Designing a minibinder against eukaryotic translation initiation factor 4C

The starting design is an 86-residue minibinder that lays its third strand along eukaryotic translation initiation factor 4C, pairing with the target backbone to backbone.

Target sequence: MPKNKGKGGKNRRRGKNENESEKRELVFKEDGQEYAQVIKMLGNGRLEAMCFDGTKRLCHIRGKLRKKVWINTSDIILVGLRDYQDNKADVILKYNADEARSLKAYGELPEHDETVTLGDED

Starting binder sequence: ERTFYLSIMYDDSDPDDPTFFVEQGYPGGDAAAAWFDANDEEDVVEGTIKKVREFGFEVSEEELREMLEEARKNPGKEITEYRKQQ

Modelled complex:
């Protein structure tokens, strides 16, 4: 069967759903990918991002990303790294607020609330 | 005293899917960018005006349509306008 018909199939209809926050599968990074936070836009389809491995990278925003989806300064994104050009990457997708929270809950992103009391916490 | 910018680029490399790339914000500061279907010009206009307002600026429909038209005449080139904040 081709279409996803999960339990709430009816309410998954395209376009007309006023709850517009469609839940899509959360995408986790794979080898050669990294989570990043947008630092600034550079124009010409490029941005600078701080990747969570501690490296600032120049990232290309490909024209085939989802239309009408704004990538903002400070957004969490997934980028694809290049093996021999470590300072460059390509934007794969942008995470919305719910997805970024889920990534934090899964331990994929750091939480700034980790003011853990040293020693006693563990 | 910050300078606001609005950039638009028309990409017709795929004639079946022409797009506008819109970017605006403050150089070195907050900014946002998105792709739009160029066949739905009203959507580009509405989406851009709304986002520009979120940054605390205004652009008229007339000004924006002029920028879109200039971008169409220069595919692949960014058409950029700058505005001084008050």
């Amino acid at each position: 069967m081709p279409k996803n018909k999960g339990k709430g199939g009816k309410n998954r209809r395209r376009g007309k759903n006023e709850n517009e926050s469609e839940k899509r599968e959360l995408v986790f990074k794979e080898d050669g990918q990294e989570y990043a936070q947008v630092i600034k836009m550079l124009g010409n389809g490029r941005l600078e991002a701080m990747c969570f491995d501690g490296t600032k990278r120049l990232c290309h925003i490909r024209g085939k990303l989802r239309k009408k989806v704004w990538i903002n300064t400070s957004d969490i994104i997934l980028v694809g790294l290049r093996d021999y050009q470590d300072n460059k990457a390509d934007v794969i997708l942008k995470y919305n607020a719910d997805e970024a929270r889920s990534l934090k809950a899964y331990g994929e992103l750091p939480e700034h609330d980790e003011t853990v009391t040293l020693g006693d916490e563990d | 005293e910050r300078t606001f910018y609005l950039s638009i680029m028309y990409d017709d490399s795929d004639p079946d899917d022409p797009t506008f790339f819109v970017e605006q914000g403050y150089p070195g500061g907050d900014a946002a960018a998105a792709w739009f279907d160029a066949n739905d010009e009203e959507d580009v206009v509405e989406g851009t005006i709304k986002k520009v307002r979120e940054f605390g600026f205004e652009v008229s429909e007339e000004e924006l349509r002029e920028m879109l038209e200039e971008a169409r005449k220069n595919p692949g080139k960014e058409i950029t306008e700058y505005r001084k904040q008050q």

Binder residues A31, A33 and W35 form backbone hydrogen bonds with target T73, I71 and K68, respectively. Around the target's W70 gather binder V22, Q24, A32, A34, F36 and K51, while its M41 meets binder E23, A31 and A33. Binder F21 and E78 reach the target loop containing N44 and G45, and binder D17 and D43 form salt bridges with target lysines. All structures and effects on binding described here are computed predictions, with no laboratory measurement behind them.

Each mutant is compared with the parent sequence, meaning the best design up to that point.

1. Problem: Binder D37, in strand 3, only grazes target K67. What does D37M do? Solution: The mutant is inferior by the score and is set aside. It cannot be placed on the target with confidence. An acid may suit this lysine-rich region better than a hydrophobic chain, although so faint a contact explains little.

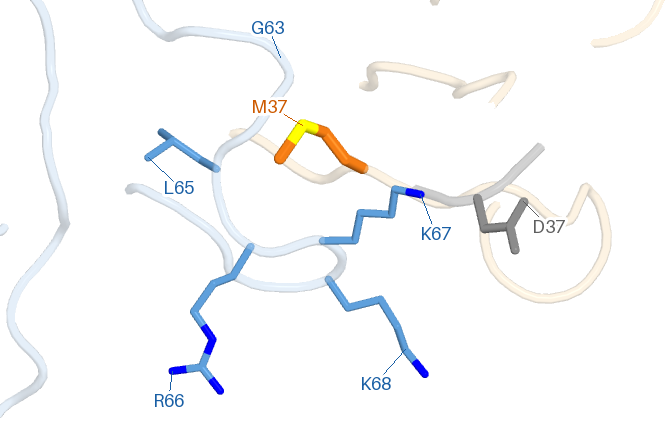
D37M is overlaid on the parent's pose near target R66, K67 and K68, with the old side chain gray, the new one orange and target residues blue. Throughout, dashed lines are the polar contacts of just the one model drawn; the discussion ignores those that don't recur across predictions.

2. Problem: Binder V22, in strand 2, rests against target W70. How does the much larger side chain of V22W fare? Solution: By the score it is inferior, so valine stays. W22 still meets the same tryptophan and finds no further partner, suggesting that extra bulk fits poorly among the binder residues already gathered there.

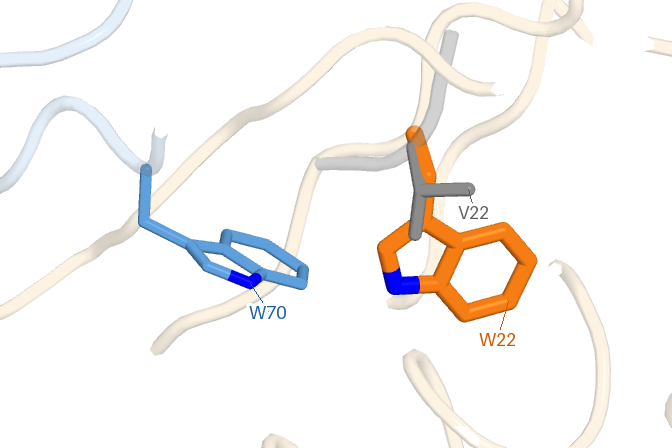
V22W is shown beside target W70.

3. Problem: Binder A33, in strand 3, touches target M41 and pairs with the backbone of target I71. What follows from A33E? Solution: The result is inferior by the score, and alanine remains. Glutamate keeps both contacts and also reaches target I61, but placing a charge among hydrophobic side chains probably costs more than the added packing returns.

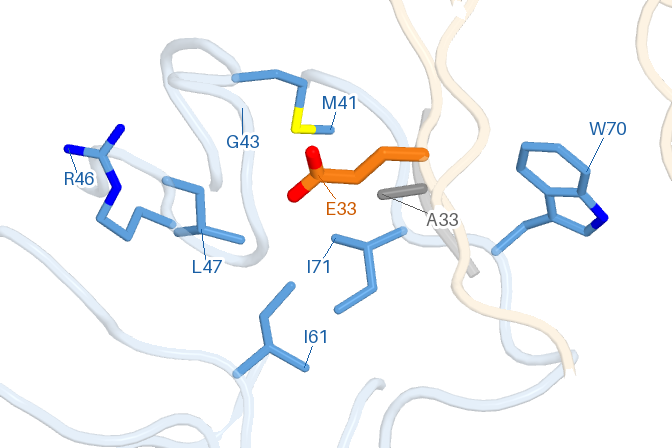
A33E appears among target M41, I61 and I71.

4. Problem: Binder F21, in strand 2, lies against target G45 and I61. What comes of adding a hydroxyl through F21Y? Solution: This mutant is superior by the score and becomes the parent sequence. Y21 stays on target G45 but leaves I61, and binder D14 gains a salt bridge with target K64. A ring with a polar tip may better suit the exposed backbone of this loop, though no new hydrogen bond appears to support that idea.

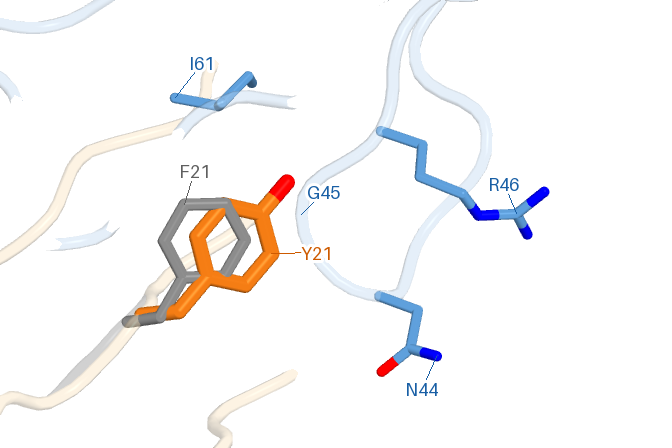
F21Y is drawn with target N44, G45, R46 and I61.

5. Problem: Binder T19, in strand 2, brushes target G63 and K67. Does removing a methyl group with T19S matter? Solution: It does: the mutant is superior by the score, and T19S joins F21Y in the parent sequence. S19 retains only a light contact with target K67, while binder W35 now packs against that lysine. The smaller residue may give its neighbor room to settle.

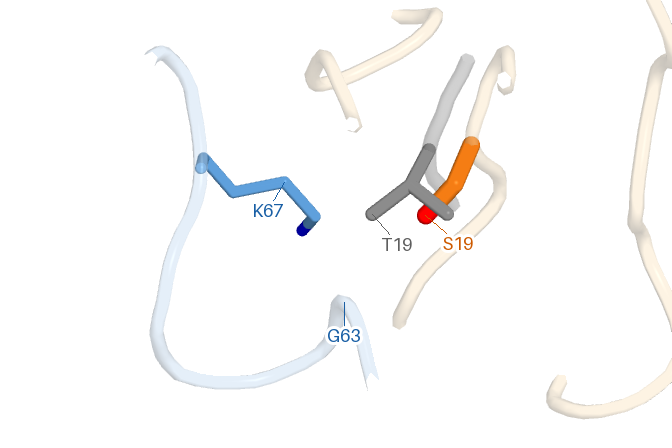
T19S is shown near target G63 and K67.

6. Problem: Binder A31, in strand 3, contacts target M41 and hydrogen bonds through its backbone to target T73. What is the effect of A31I? Solution: The mutant is far inferior by the score and is dropped. Isoleucine still touches target M41, but the bonds to T73 vanish. Binder A32 loses target N72, and binder E23 shifts from target M41 toward N44 and G45. The branched side chain probably pries this end of the strand away.

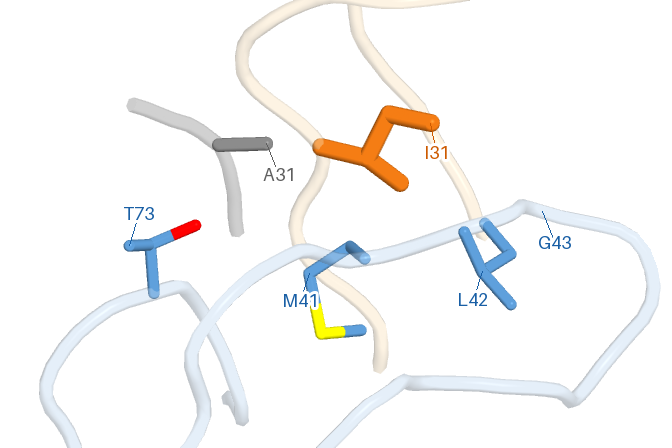
A31I appears with target M41, G43 and T73.

7. Problem: Binder Q24, in strand 2, sits against target W70. How does Q24R, which adds length and positive charge, compare? Solution: It is inferior by the score, so glutamine is kept. R24 contacts the same ring and gains nothing else. Arginine can stack well on tryptophan, but here its charge may be unwelcome near binder K51, which also touches that ring.

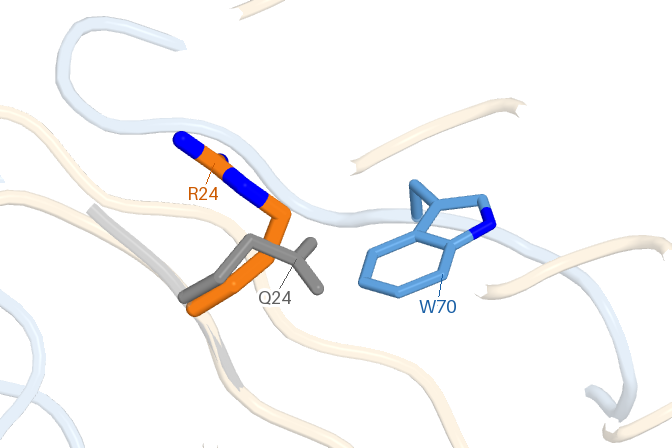
Q24R is drawn next to target W70.

8. Problem: Binder E78, in a loop, hydrogen bonds to the backbone of target N44. What happens with E78A? Solution: By the score this mutant is far inferior, and the parent sequence stands. No reliable binding pose emerges. Alanine's side chain cannot form a hydrogen bond, so the mutation may remove a polar anchor at this edge of the interface.

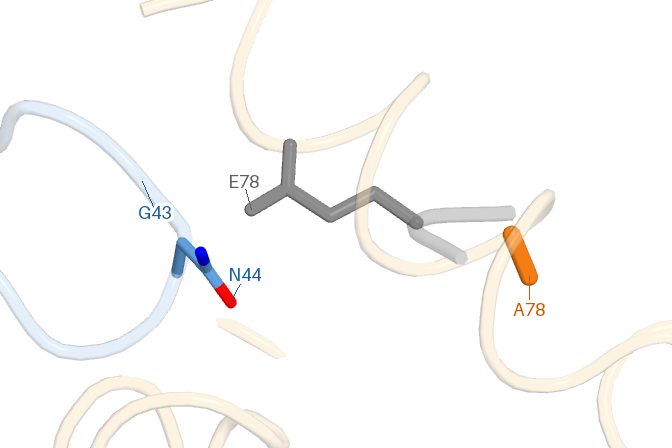
E78A is overlaid on the parent's pose beside target G43 and N44.

9. Problem: Binder W35, in strand 3, packs against target G63 and K67 and hydrogen bonds to the backbones of target I61 and K68. What does W35Q change? Solution: The two designs are about level by the score, and tryptophan stays. Q35 keeps the contacts with target K67 and K68 but loses the others. Elsewhere, binder Y21 reaches target I61, binder K51 bonds to target N72, and binder D14 loses its salt bridge. The preserved backbone pairing and new contacts may make up for the missing ring.

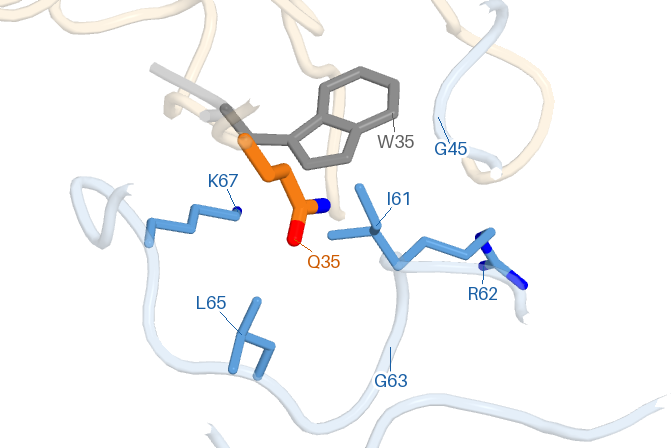
W35Q is shown among target I61, G63 and K67.

10. Problem: The binder's loop residue E78 still bonds to the backbone of target N44. How does E78S fare? Solution: It is roughly equal by the score, so glutamate remains. Serine makes its own hydrogen bond to target N44, although binder D14 parts from target K64. Taken with E78A, this suggests that hydrogen bonding matters more here than charge or length.

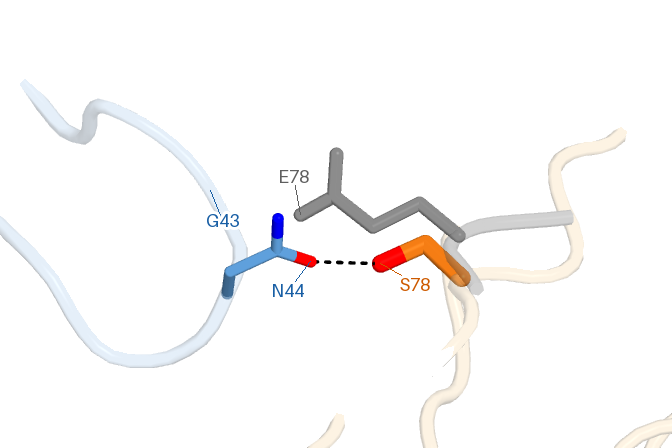
E78S appears beside target G43 and N44.

11. Problem: Binder D17, in a loop, touches target K64 and forms a salt bridge with target K67. What does the charge reversal D17K bring? Solution: The score hardly moves, and the mutation is not adopted. K17 has no lasting target contact, binder D14 loses its salt bridge, and binder W35 stops packing against target G63 and K67. These losses do not readily explain a tie, though exposed salt bridges often contribute little.

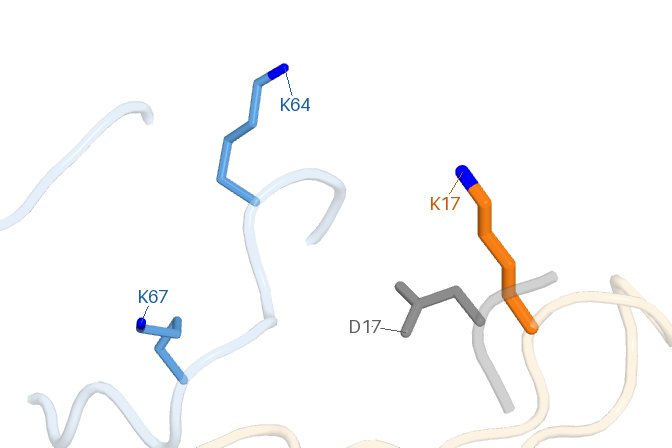
D17K is drawn with target K64 and K67.

12. Problem: Binder D14, also in a loop, forms a salt bridge with target K64. What if D14E lengthens the acid? Solution: Mutant and parent sequence are comparable by the score, so aspartate stays. E14 holds no steady contact with the target, which implies that this salt bridge is dispensable.

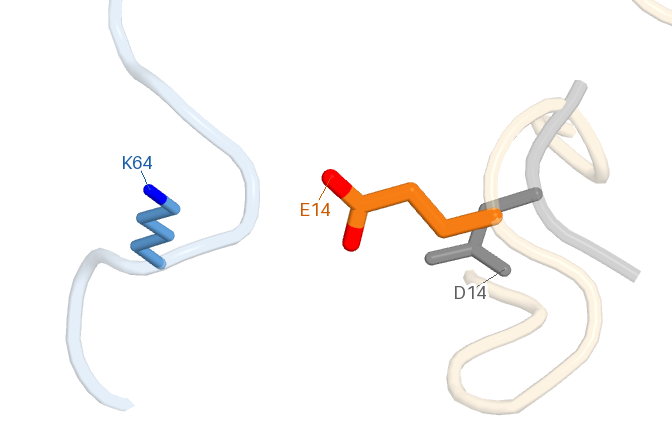
D14E is shown near target K64.

13. Problem: In the current parent sequence, binder Y21 of strand 2 lies across target G43, N44 and G45. What results from Y21I? Solution: The mutant is far inferior by the score and is discarded. Isoleucine reaches only target G45, and the salt bridge of binder D14 disappears. Since other mutants shed that bridge harmlessly, the likelier cause is the loss of a flat ring that can cover a glycine-rich loop.

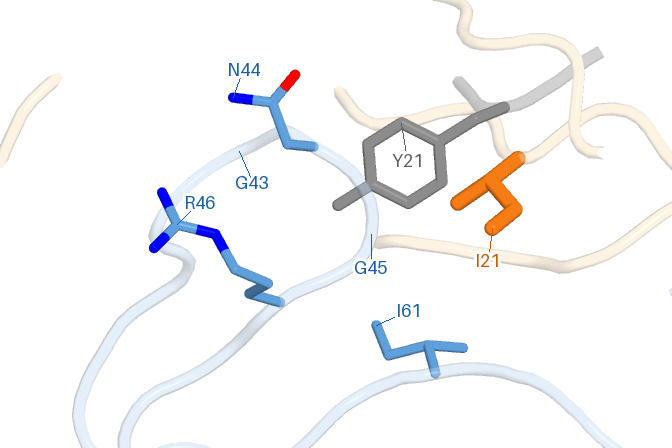
Y21I appears with target G43, N44, G45 and I61.

14. Problem: Binder A33 sits in the paired strand, against target M41 and bonded to the backbone of target I71. How does a large, uncharged replacement, A33W, perform? Solution: It proves far inferior by the score, and alanine is retained. The prediction gives no trustworthy placement for this mutant. With glutamate also disfavored, the simplest inference is that this position has little room.

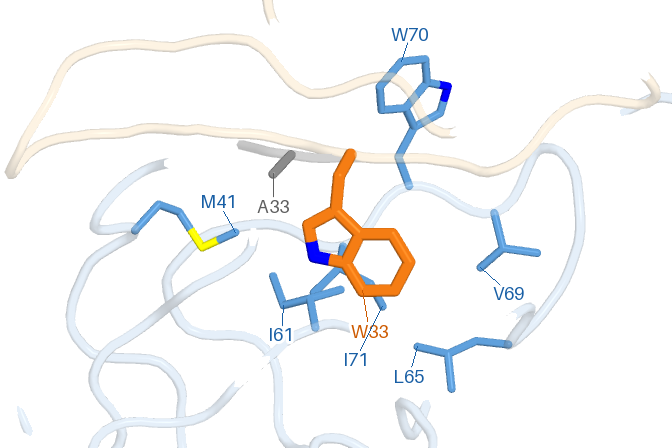
A33W is drawn among target M41, I61, V69 and I71.

15. Problem: Binder P27 lies in a loop and makes no persistent contact with the target. What does P27V do? Solution: By the score the mutant is superior, and it becomes the parent sequence. Valine has no steady target contact either, but binder D30 now rests against target T73. Replacing the rigid proline may let the start of strand 3 move closer.

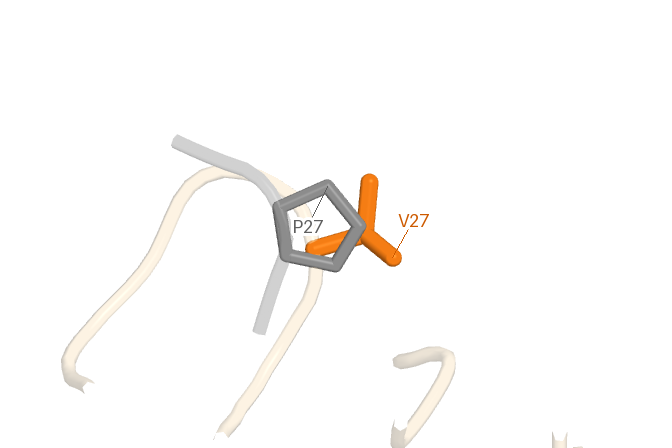
P27V is shown with no target residue close enough to be drawn.

16. Problem: Binder F36, in strand 3, leans on target K68 and W70. What is the outcome of F36G? Solution: The mutant is inferior by the score, so phenylalanine stays. Glycine merely skims target K67, while binder S19 gains a hydrogen bond to that lysine. Lost aromatic packing and a more flexible strand probably outweigh the new bond.

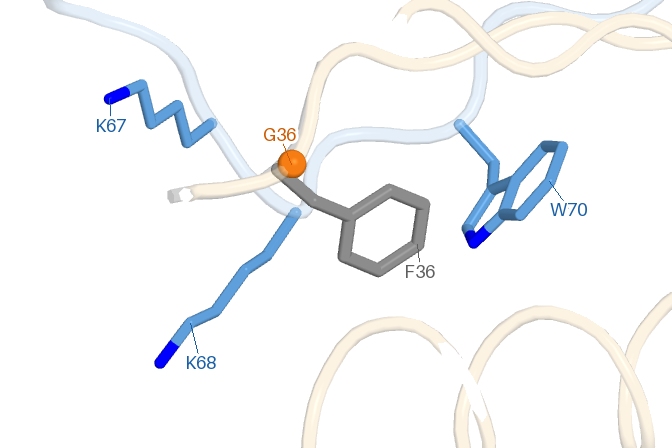
F36G appears beside target K67, K68 and W70.

The best design overall carries F21Y, T19S and P27V. It is far superior to the starting design by the score, and its interface is predicted with confidence.

Final binder sequence: ERTFYLSIMYDDSDPDDPSFYVEQGYVGGDAAAAWFDANDEEDVVEGTIKKVREFGFEVSEEELREMLEEARKNPGKEITEYRKQQ

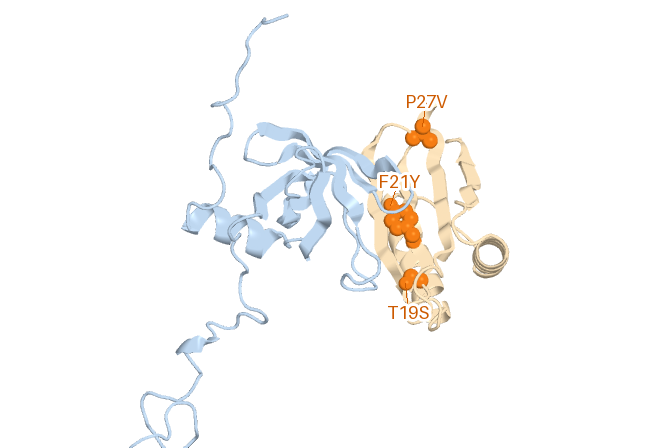
The final complex shows the target in pale blue and the binder in pale orange, with the side chains from T19S, F21Y and P27V as orange spheres.

The predictions favor a binder whose positions 31, 33 and 35 pair with the backbone of target T73, I71 and K68. Alanine is preferred at 31 and 33, near target M41, whereas 35 accepts tryptophan or glutamine. Around target W70, binder V22, Q24 and F36 each outperform the replacement tried. The target loop at N44 and G45 is best served by an aromatic ring at binder position 21, preferably tyrosine, and a hydrogen-bonding side chain at 78. At the margins, binder S19 and V27 improve predicted binding, probably by letting neighbors settle, and the salt bridges of binder D14 and D17 seem optional. In the binder, the predictions discourage added bulk at 22, 31 or 33, an acid at 33, arginine at 24, methionine in place of D37, alanine at 78, and removal of the rings at 21 and 36.